# Fitting a nanobody to a Synechococcus DUF1311 protein

A leucine at the end of a helix, just before a short loop, marks this site on a DUF1311 domain-containing protein from unclassified Synechococcus. The binder is a 117-residue nanobody.

Target sequence: MISGIVLLLTSGFWIGTASAASLQSVNPVAMECFRLDRIASCQSALIRAEELQRRAASMDRYPCQTMLLGLQSDLVMVQLSAGRGKKAVDFLTDVNRQCRGF

Starting nanobody: QLQLVESGGGLVQAGGSMRLSCAASGFIELDLVGWHRQAPGKQRELVAKIGDDTTYLDDSVKGRFTISRDNTKNTVYLQMNSLKVEDTAVYYCAAAESRSDFFAVYWGQGTQVTVSS

The two are predicted to dock like this:
């Protein structure tokens, strides 16, 4: 099924980017959450990570989905002031590796 | 085994009040607790949290909601006053355990709050 995030007509497979639900859109707000403990940044990162997690599951990218579930857990822990931010930054590297292409 | 149990939800008219409880059993201390809510079609969001010496309330609920803890009952409360239809959601409590090398987030089952006009 070719359903786009729109745009110009094209006969090929269209890979949408640029929405709030990409790896590039998650990384900066997750970093801000982990380094600065800002609740709003953590919330934004959670929203984007959950959308990516659902997409990874729908595409049978289960290792990536598993990493995104872990990222969501780290984001909640920081949001609740549980002090995991530095280890969560290291884990984000693994998320980016397992979720390459998102 | 740790269990977080939310209670106190239900149906209430706009302008009314309701108190939610989050109780834990087992060895988990309720030092770092958040109340989250999920409205239909929306993502789960933090609305209140309580830590050692700090509390947080989202701007959408400041002045209407209060979060408190009773350590003798191992229970955290969310007092909700001046309820609005927009507060309709499933409310979840979450507790973070951050001792030594153990990092875990525990969630309750959720309790429905419905505010009618």

All structures and binding effects here are computed rather than measured. Numbering is sequential along each chain, not an antibody scheme. Each round changes nanobody residues in the incumbent, the best design so far.

## Round 1

Q: The variant has tryptophan in place of Lys49 (CDR2) and tyrosine in place of Glu97 (CDR3). Lys49 lies against target Leu80 and hydrogen-bonds to Ser81 and the Gln79 backbone; Glu97 grazes target Met77. What verdict describes the predicted binding consequence?

A: Decline. It is large, and no reliable pose emerges. Tryptophan probably cannot reproduce lysine's hydrogen bonds, though Tyr97 may contribute.

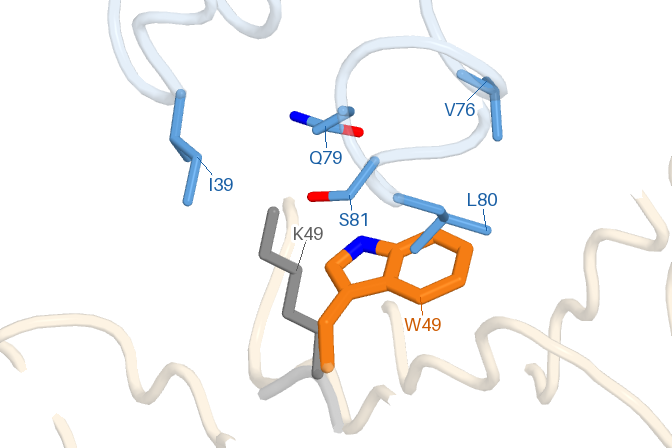
Tryptophan (orange) in place of Lys49 (gray), overlaid on the earlier pose, with target Gln79, Leu80 and Ser81 (blue). Here and below, any dashes link polar atoms that lie close in one sampled model; some don't hold up in repeat predictions, and the text doesn't count them.

## Round 2

Q: Take proline in place of Leu32 (CDR1), which contacts target Ala82, and asparagine in place of Phe103 (CDR3), which contacts target Met77 and Arg84. True or false: predicted binding is weaker than the incumbent's.

A: False; it is roughly equal, so the starting design stays. The pose shifts: Pro32 reaches target Leu80 and Ala82, while Asn103 keeps only Met77. Binder Leu46 gains target Ile39 and binder Ala96 gains Met77, perhaps offsetting the lost aromatic packing.

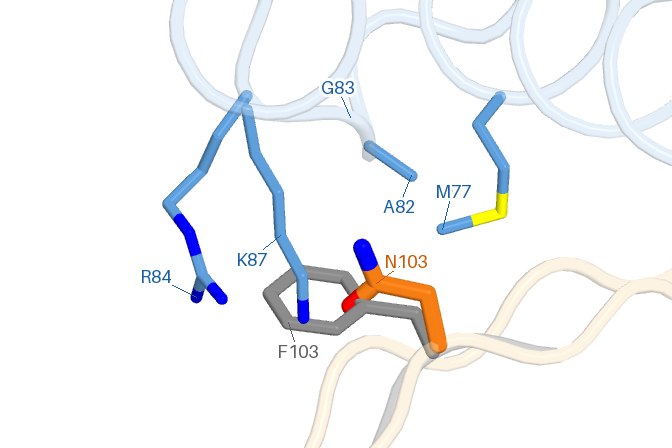
Asparagine in place of Phe103, with target Met77 and Arg84.

## Round 3

Q: CDR3 receives phenylalanine in place of Ala94, isoleucine in place of Ser98 and tyrosine in place of Val105. Ala94 grazes target Leu80, Ser98 has no steady partner, and Val105 meets target Val76 and Met77. How does predicted affinity respond?

A: It decreases sharply, with no dependable pose. Aromatic rings may crowd the target helix, but no change is tested alone.

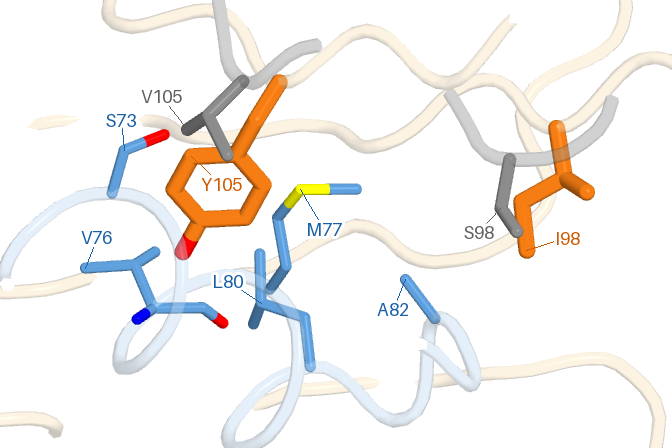
Tyrosine in place of Val105 and isoleucine in place of Ser98, overlaid on the earlier pose, with target Val76 and Met77.

## Round 4

Q: Consider asparagine in place of Phe103 and leucine in place of Val105. Both old residues touch target Met77; Phe103 also meets Arg84, and Val105 meets Val76. Would you expect affinity to go up or down?

A: Up, by prediction, making this the incumbent. In a shifted pose, Leu105 spans target Ser73, Val76 and Met77, and Asn103 rests against Arg84. Binder Leu46 and Ala96 again gain target Ile39 and Met77, respectively. Leucine's longer reach plausibly covers the helix better, though its effect is not isolated.

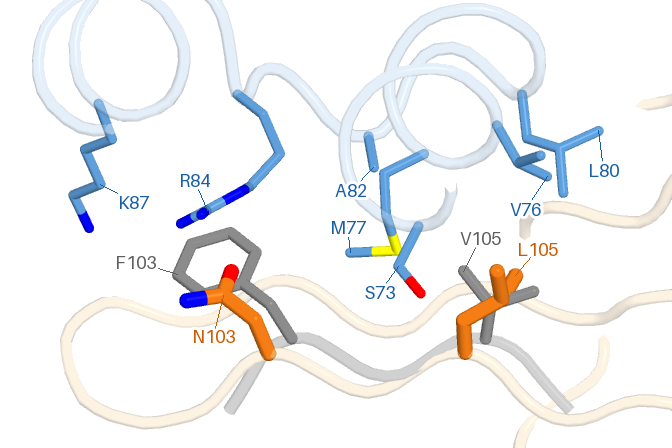
Leucine in place of Val105 and asparagine in place of Phe103, with target Ser73, Val76, Met77 and Arg84.

## Round 5

Q: The change is valine in place of Ala96, a CDR3 residue touching target Met77 and Leu80. What is predicted for binding?

A: Decline. The drop is large. Val96 touches target Leu80 and Ala82 but loses Met77, suggesting that its branched side chain fits poorly in these surroundings.

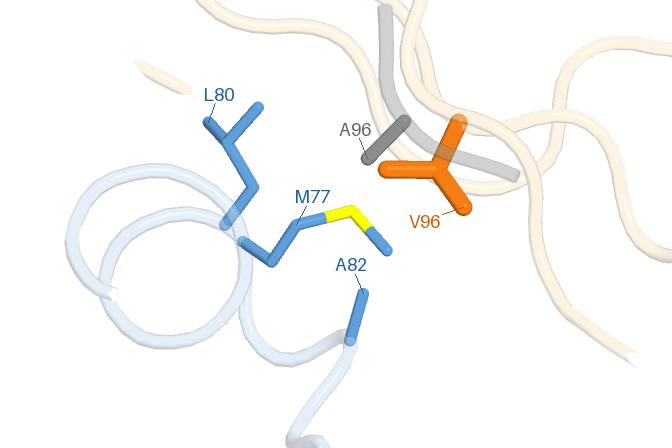
Valine in place of Ala96, with target Met77, Leu80 and Ala82.

## Round 6

Q: Take threonine in place of Ile28 and proline in place of Leu32 (both CDR1), plus glycine in place of Phe102 (CDR3). Only Leu32 has a steady target contact, Ala82. True or false: modelled binding weakens.

A: False; it tightens, and this becomes the incumbent. Pro32 meets target Leu80 and Ala82, Gly102 grazes Lys87, and Thr28 has no steady contact. Binder Asp101 gains a backbone hydrogen bond with target Lys87, and Asn103 bonds to the target's Ala82 backbone, while Ala96 loses its packing against Met77 and Leu80. Flexible glycine may let CDR3 resettle, but the credit cannot be divided.

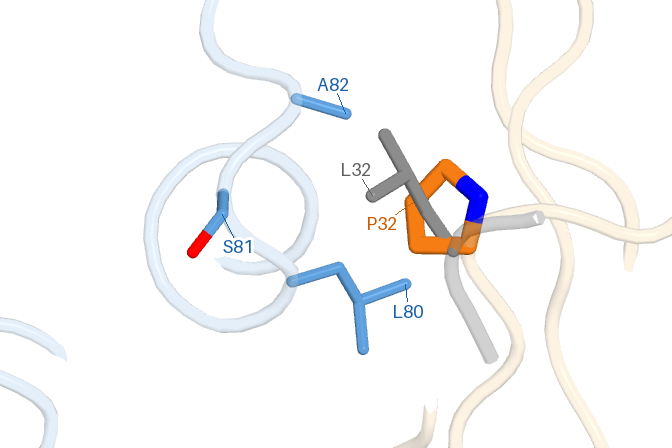
Proline in place of Leu32, with target Leu80, Ser81 and Ala82.

## Round 7

Q: The change is again valine in place of Ala96, which now only grazes target Ala82. What is the effect on predicted affinity?

A: It increases, giving a new incumbent. Val96 presses against target Met77 and Ala82, although binder Asp101 loses its bond to Lys87. The round 6 changes apparently left room for valine: added bulk may help where alanine sits loosely and hurt where it is already snug.

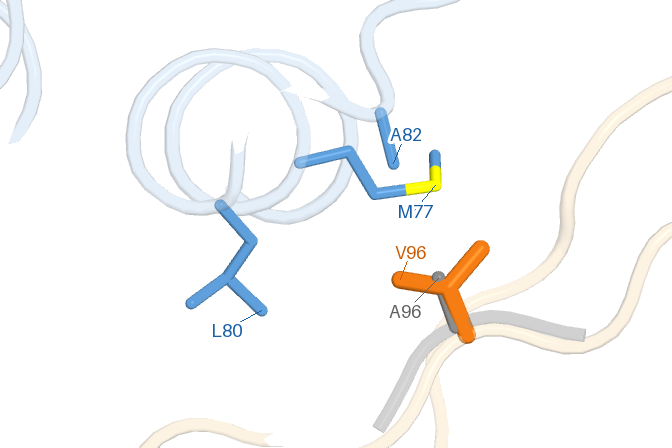
Valine in place of Ala96, with target Met77, Leu80 and Ala82.

## Round 8

Q: Consider phenylalanine in place of Pro32, which rests on target Leu80 and Ala82. In your view, does predicted affinity go up or down?

A: Far down. Phe32 meets target Ser81 and Ala82 but leaves Leu80. The ring is probably too bulky for a space that accepts proline or leucine.

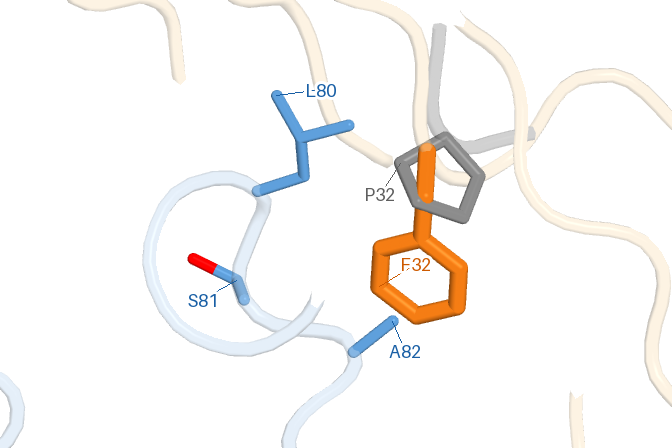
Phenylalanine in place of Pro32, with target Leu80, Ser81 and Ala82.

## Round 9

Q: The variant has leucine in place of both Lys49 and Asn103, and tyrosine in place of Ala104 (CDR3). Lys49 hydrogen-bonds to target Gln79 and Ser81, Asn103 bonds to Ala82, and Ala104 grazes Met77. Which word describes the predicted binding effect?

A: Decline. It is steep, and the pose is uncertain. Leucine side chains cannot hydrogen-bond, a likely cause, though tyrosine's bulk may also matter.

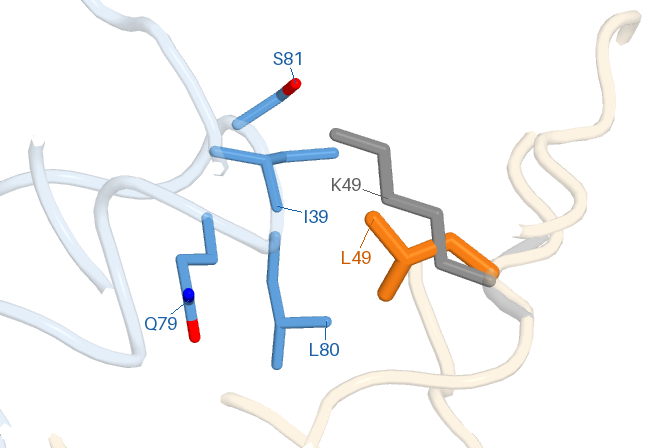
Leucine in place of Lys49, overlaid on the earlier pose, with target Gln79, Leu80 and Ser81.

## Round 10

Q: Take glutamate in place of Val33 (CDR1) and alanine in place of Gly102. The old residues brush target Leu80 and Lys87, respectively. True or false: predicted binding is looser than the incumbent's.

A: True, much looser, with no trustworthy pose. A charge near nonpolar target Leu80 could be costly, or alanine could restrict CDR3.

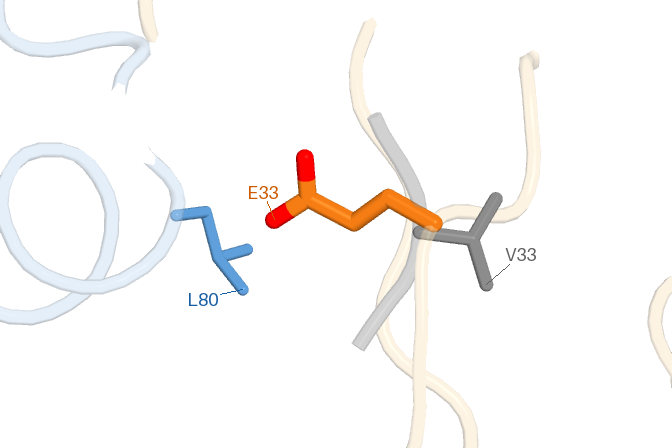
Glutamate in place of Val33, overlaid on the earlier pose, with target Leu80.

## Round 11

Q: CDR2 receives isoleucine in place of Leu57, which has no steady target contact. How do you evaluate the effect on affinity?

A: No discernible effect is predicted, and the incumbent stays. Ile57 also lacks a steady partner, which probably explains the tie. Binder Asp101 regains its backbone bond with target Lys87, without evident benefit.

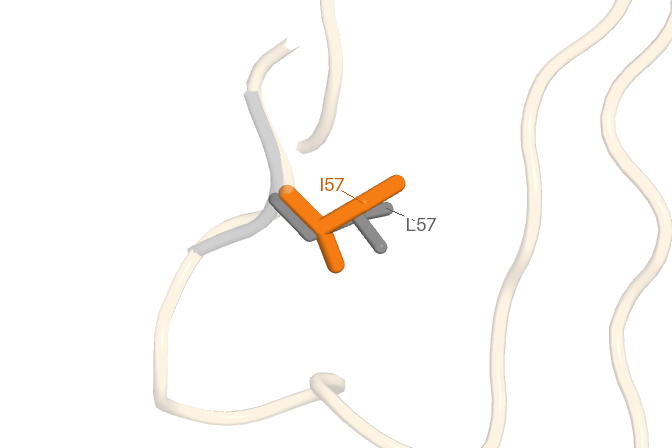
Isoleucine in place of Leu57, with no target residue near enough to draw.

## Round 12

Q: Consider glutamate in place of Tyr56 (CDR2), which lies against target Ile39, and glycine in place of Asp101 (CDR3), which grazes target Lys87. Would you say computed affinity moves up or down?

A: Down, by a lot. Glu56 scarcely reaches target Ile39, while Gly101 still grazes Lys87. Lost aromatic packing is a plausible cause, although a looser CDR3 could contribute.

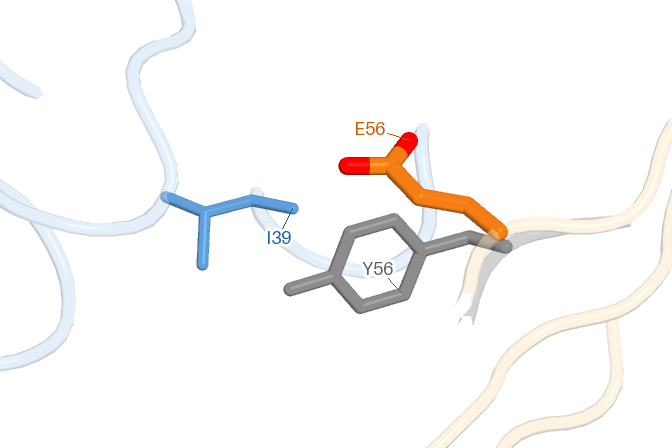
Glutamate in place of Tyr56, with target Ile39.

## Round 13

Q: The variant has valine in place of Gly34 (CDR1), which brushes target Leu80, and asparagine in place of Leu105, which covers target Ser73, Val76 and Met77. What is the modelled binding consequence?

A: Decline. The loss is large, leaving no reliable pose. Valine may crowd target Leu80, and polar asparagine may suit the largely nonpolar helix face poorly.

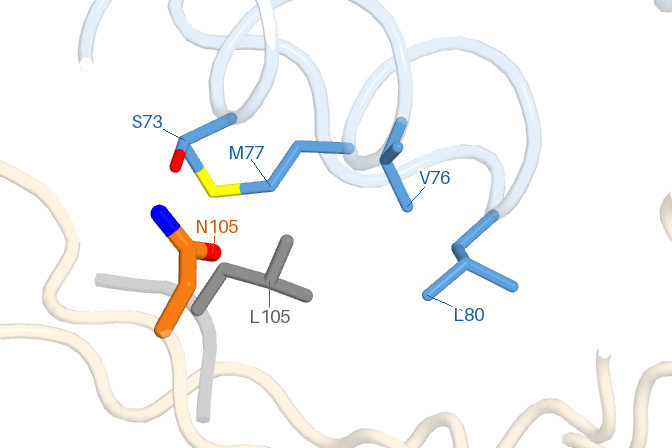
Asparagine in place of Leu105, overlaid on the earlier pose, with target Ser73, Val76 and Met77.

## Round 14

Q: Take valine in place of Pro32 and tyrosine in place of Val96. Both old residues contact target Ala82; Pro32 also meets Leu80, and Val96 meets Met77. True or false: the variant is predicted to bind less tightly.

A: True, far less tightly, and it cannot be placed with confidence. Tyrosine may overfill the space beside target Ala82, or proline's rigidity may be missed.

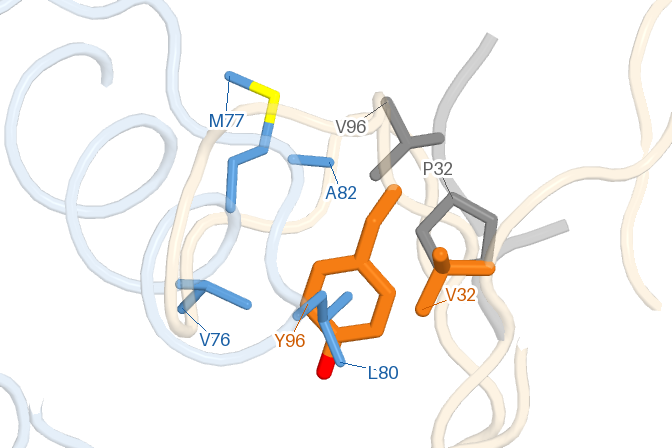
Tyrosine in place of Val96 and valine in place of Pro32, overlaid on the earlier pose, with target Met77, Leu80 and Ala82.

## Round 15

Q: CDR3 receives arginine in place of Asn103, which bonds to the target's Ala82 backbone, and serine in place of Leu105, which spans target Ser73, Val76 and Met77. What happens to predicted affinity?

A: It decreases greatly, with no convincing pose. Serine is probably too small and polar to cover the helix, and arginine may be repelled by target Arg84.

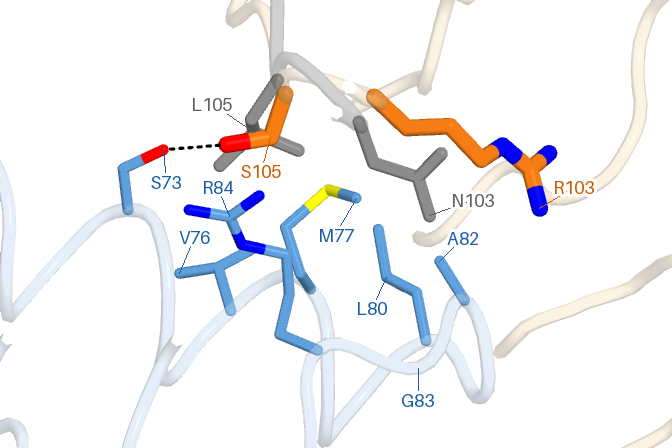
Arginine in place of Asn103 and serine in place of Leu105, with target Val76, Met77, Ala82 and Arg84.

## Round 16

Q: Consider only leucine in place of Lys49, which lies on target Leu80 and bonds to Ser81 and the Gln79 backbone. In your opinion, does modelled affinity go up or down?

A: Sharply down, with no dependable pose. Nonpolar bulk apparently cannot replace lysine's hydrogen-bonding amino group, consistent with rounds 1 and 9.

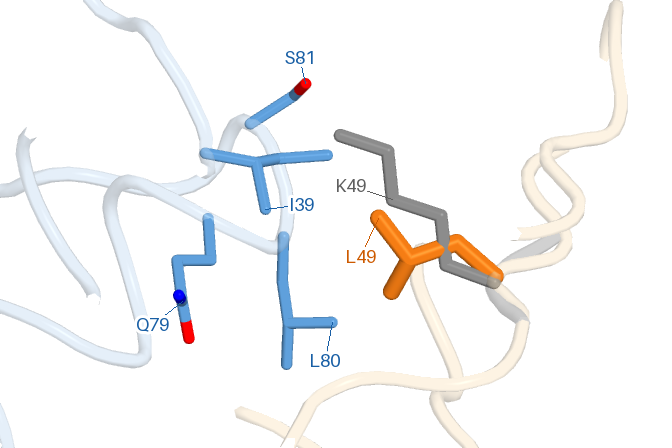
Leucine in place of Lys49, overlaid on the earlier pose, with target Gln79, Leu80 and Ser81.

## Round 17

Q: The change is serine in place of Pro32, which contacts target Leu80 and Ala82. What verdict gives the predicted binding effect?

A: Decline. It is large, even though Ser32 hydrogen-bonds to the target's Leu80 backbone and binder Val96 gains contact with Leu80. These gains seemingly cannot replace the nonpolar packing that proline or leucine supplies.

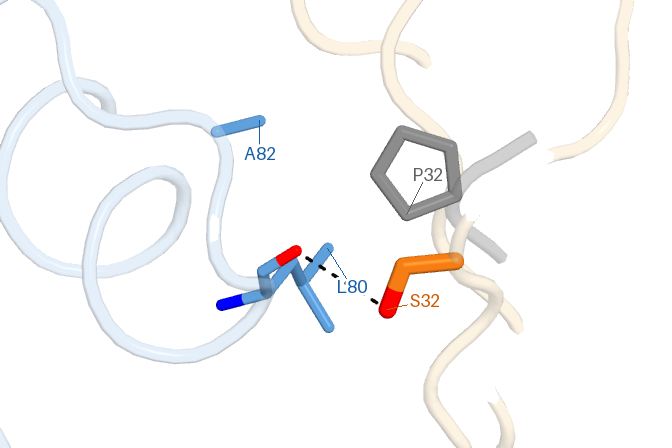
Serine in place of Pro32, with target Leu80 and Ala82.

## What the target wants

The best design comes from round 7 and carries forward Thr28, Pro32, Val96, Gly102, Asn103 and Leu105. It is predicted to bind far better than the start, with a confidently modelled interface.

Final nanobody: QLQLVESGGGLVQAGGSMRLSCAASGFTELDPVGWHRQAPGKQRELVAKIGDDTTYLDDSVKGRFTISRDNTKNTVYLQMNSLKVEDTAVYYCAAVESRSDGNALYWGQGTQVTVSS

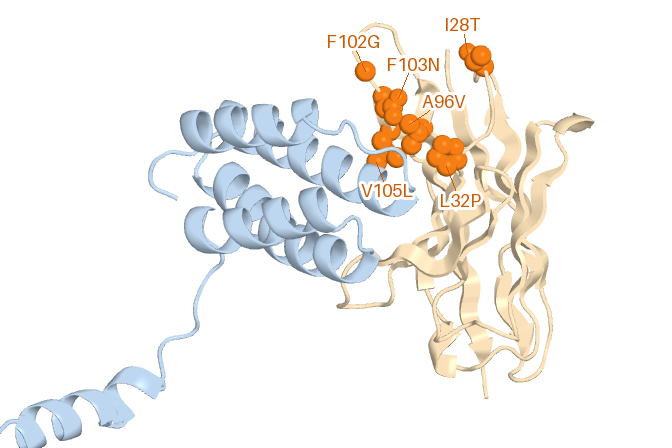
The final complex, with the target pale blue, the binder pale orange and side chains that differ from the start as orange spheres.

The predictions favor a close nonpolar fit around target Val76, Met77, Leu80 and Ala82. On the binder, that means compact proline at 32, leucine at 105, and valine at 96, which helps only with the round 6 changes present. They also favor hydrogen-bond donors where the helix becomes a loop: binder Lys49 for target Ser81 and the Gln79 backbone and, less certainly, binder Asn103 for the Ala82 backbone.

Around this core, binder Tyr56 and Leu46 cover target Ile39, Leu46 also meets Gln79, and binder Trp107 rests on target Val76. Framework Gln43 touches target Ile47, and framework Arg44 makes a backbone hydrogen bond with the target's own Gln43.

The predictions argue against leucine at binder position 49 and phenylalanine or serine at 32. On weaker evidence from combined changes, they also disfavor aromatic rings at 49, 94, 96 or 105, small polar residues at 105, and glutamate at 33 or 56.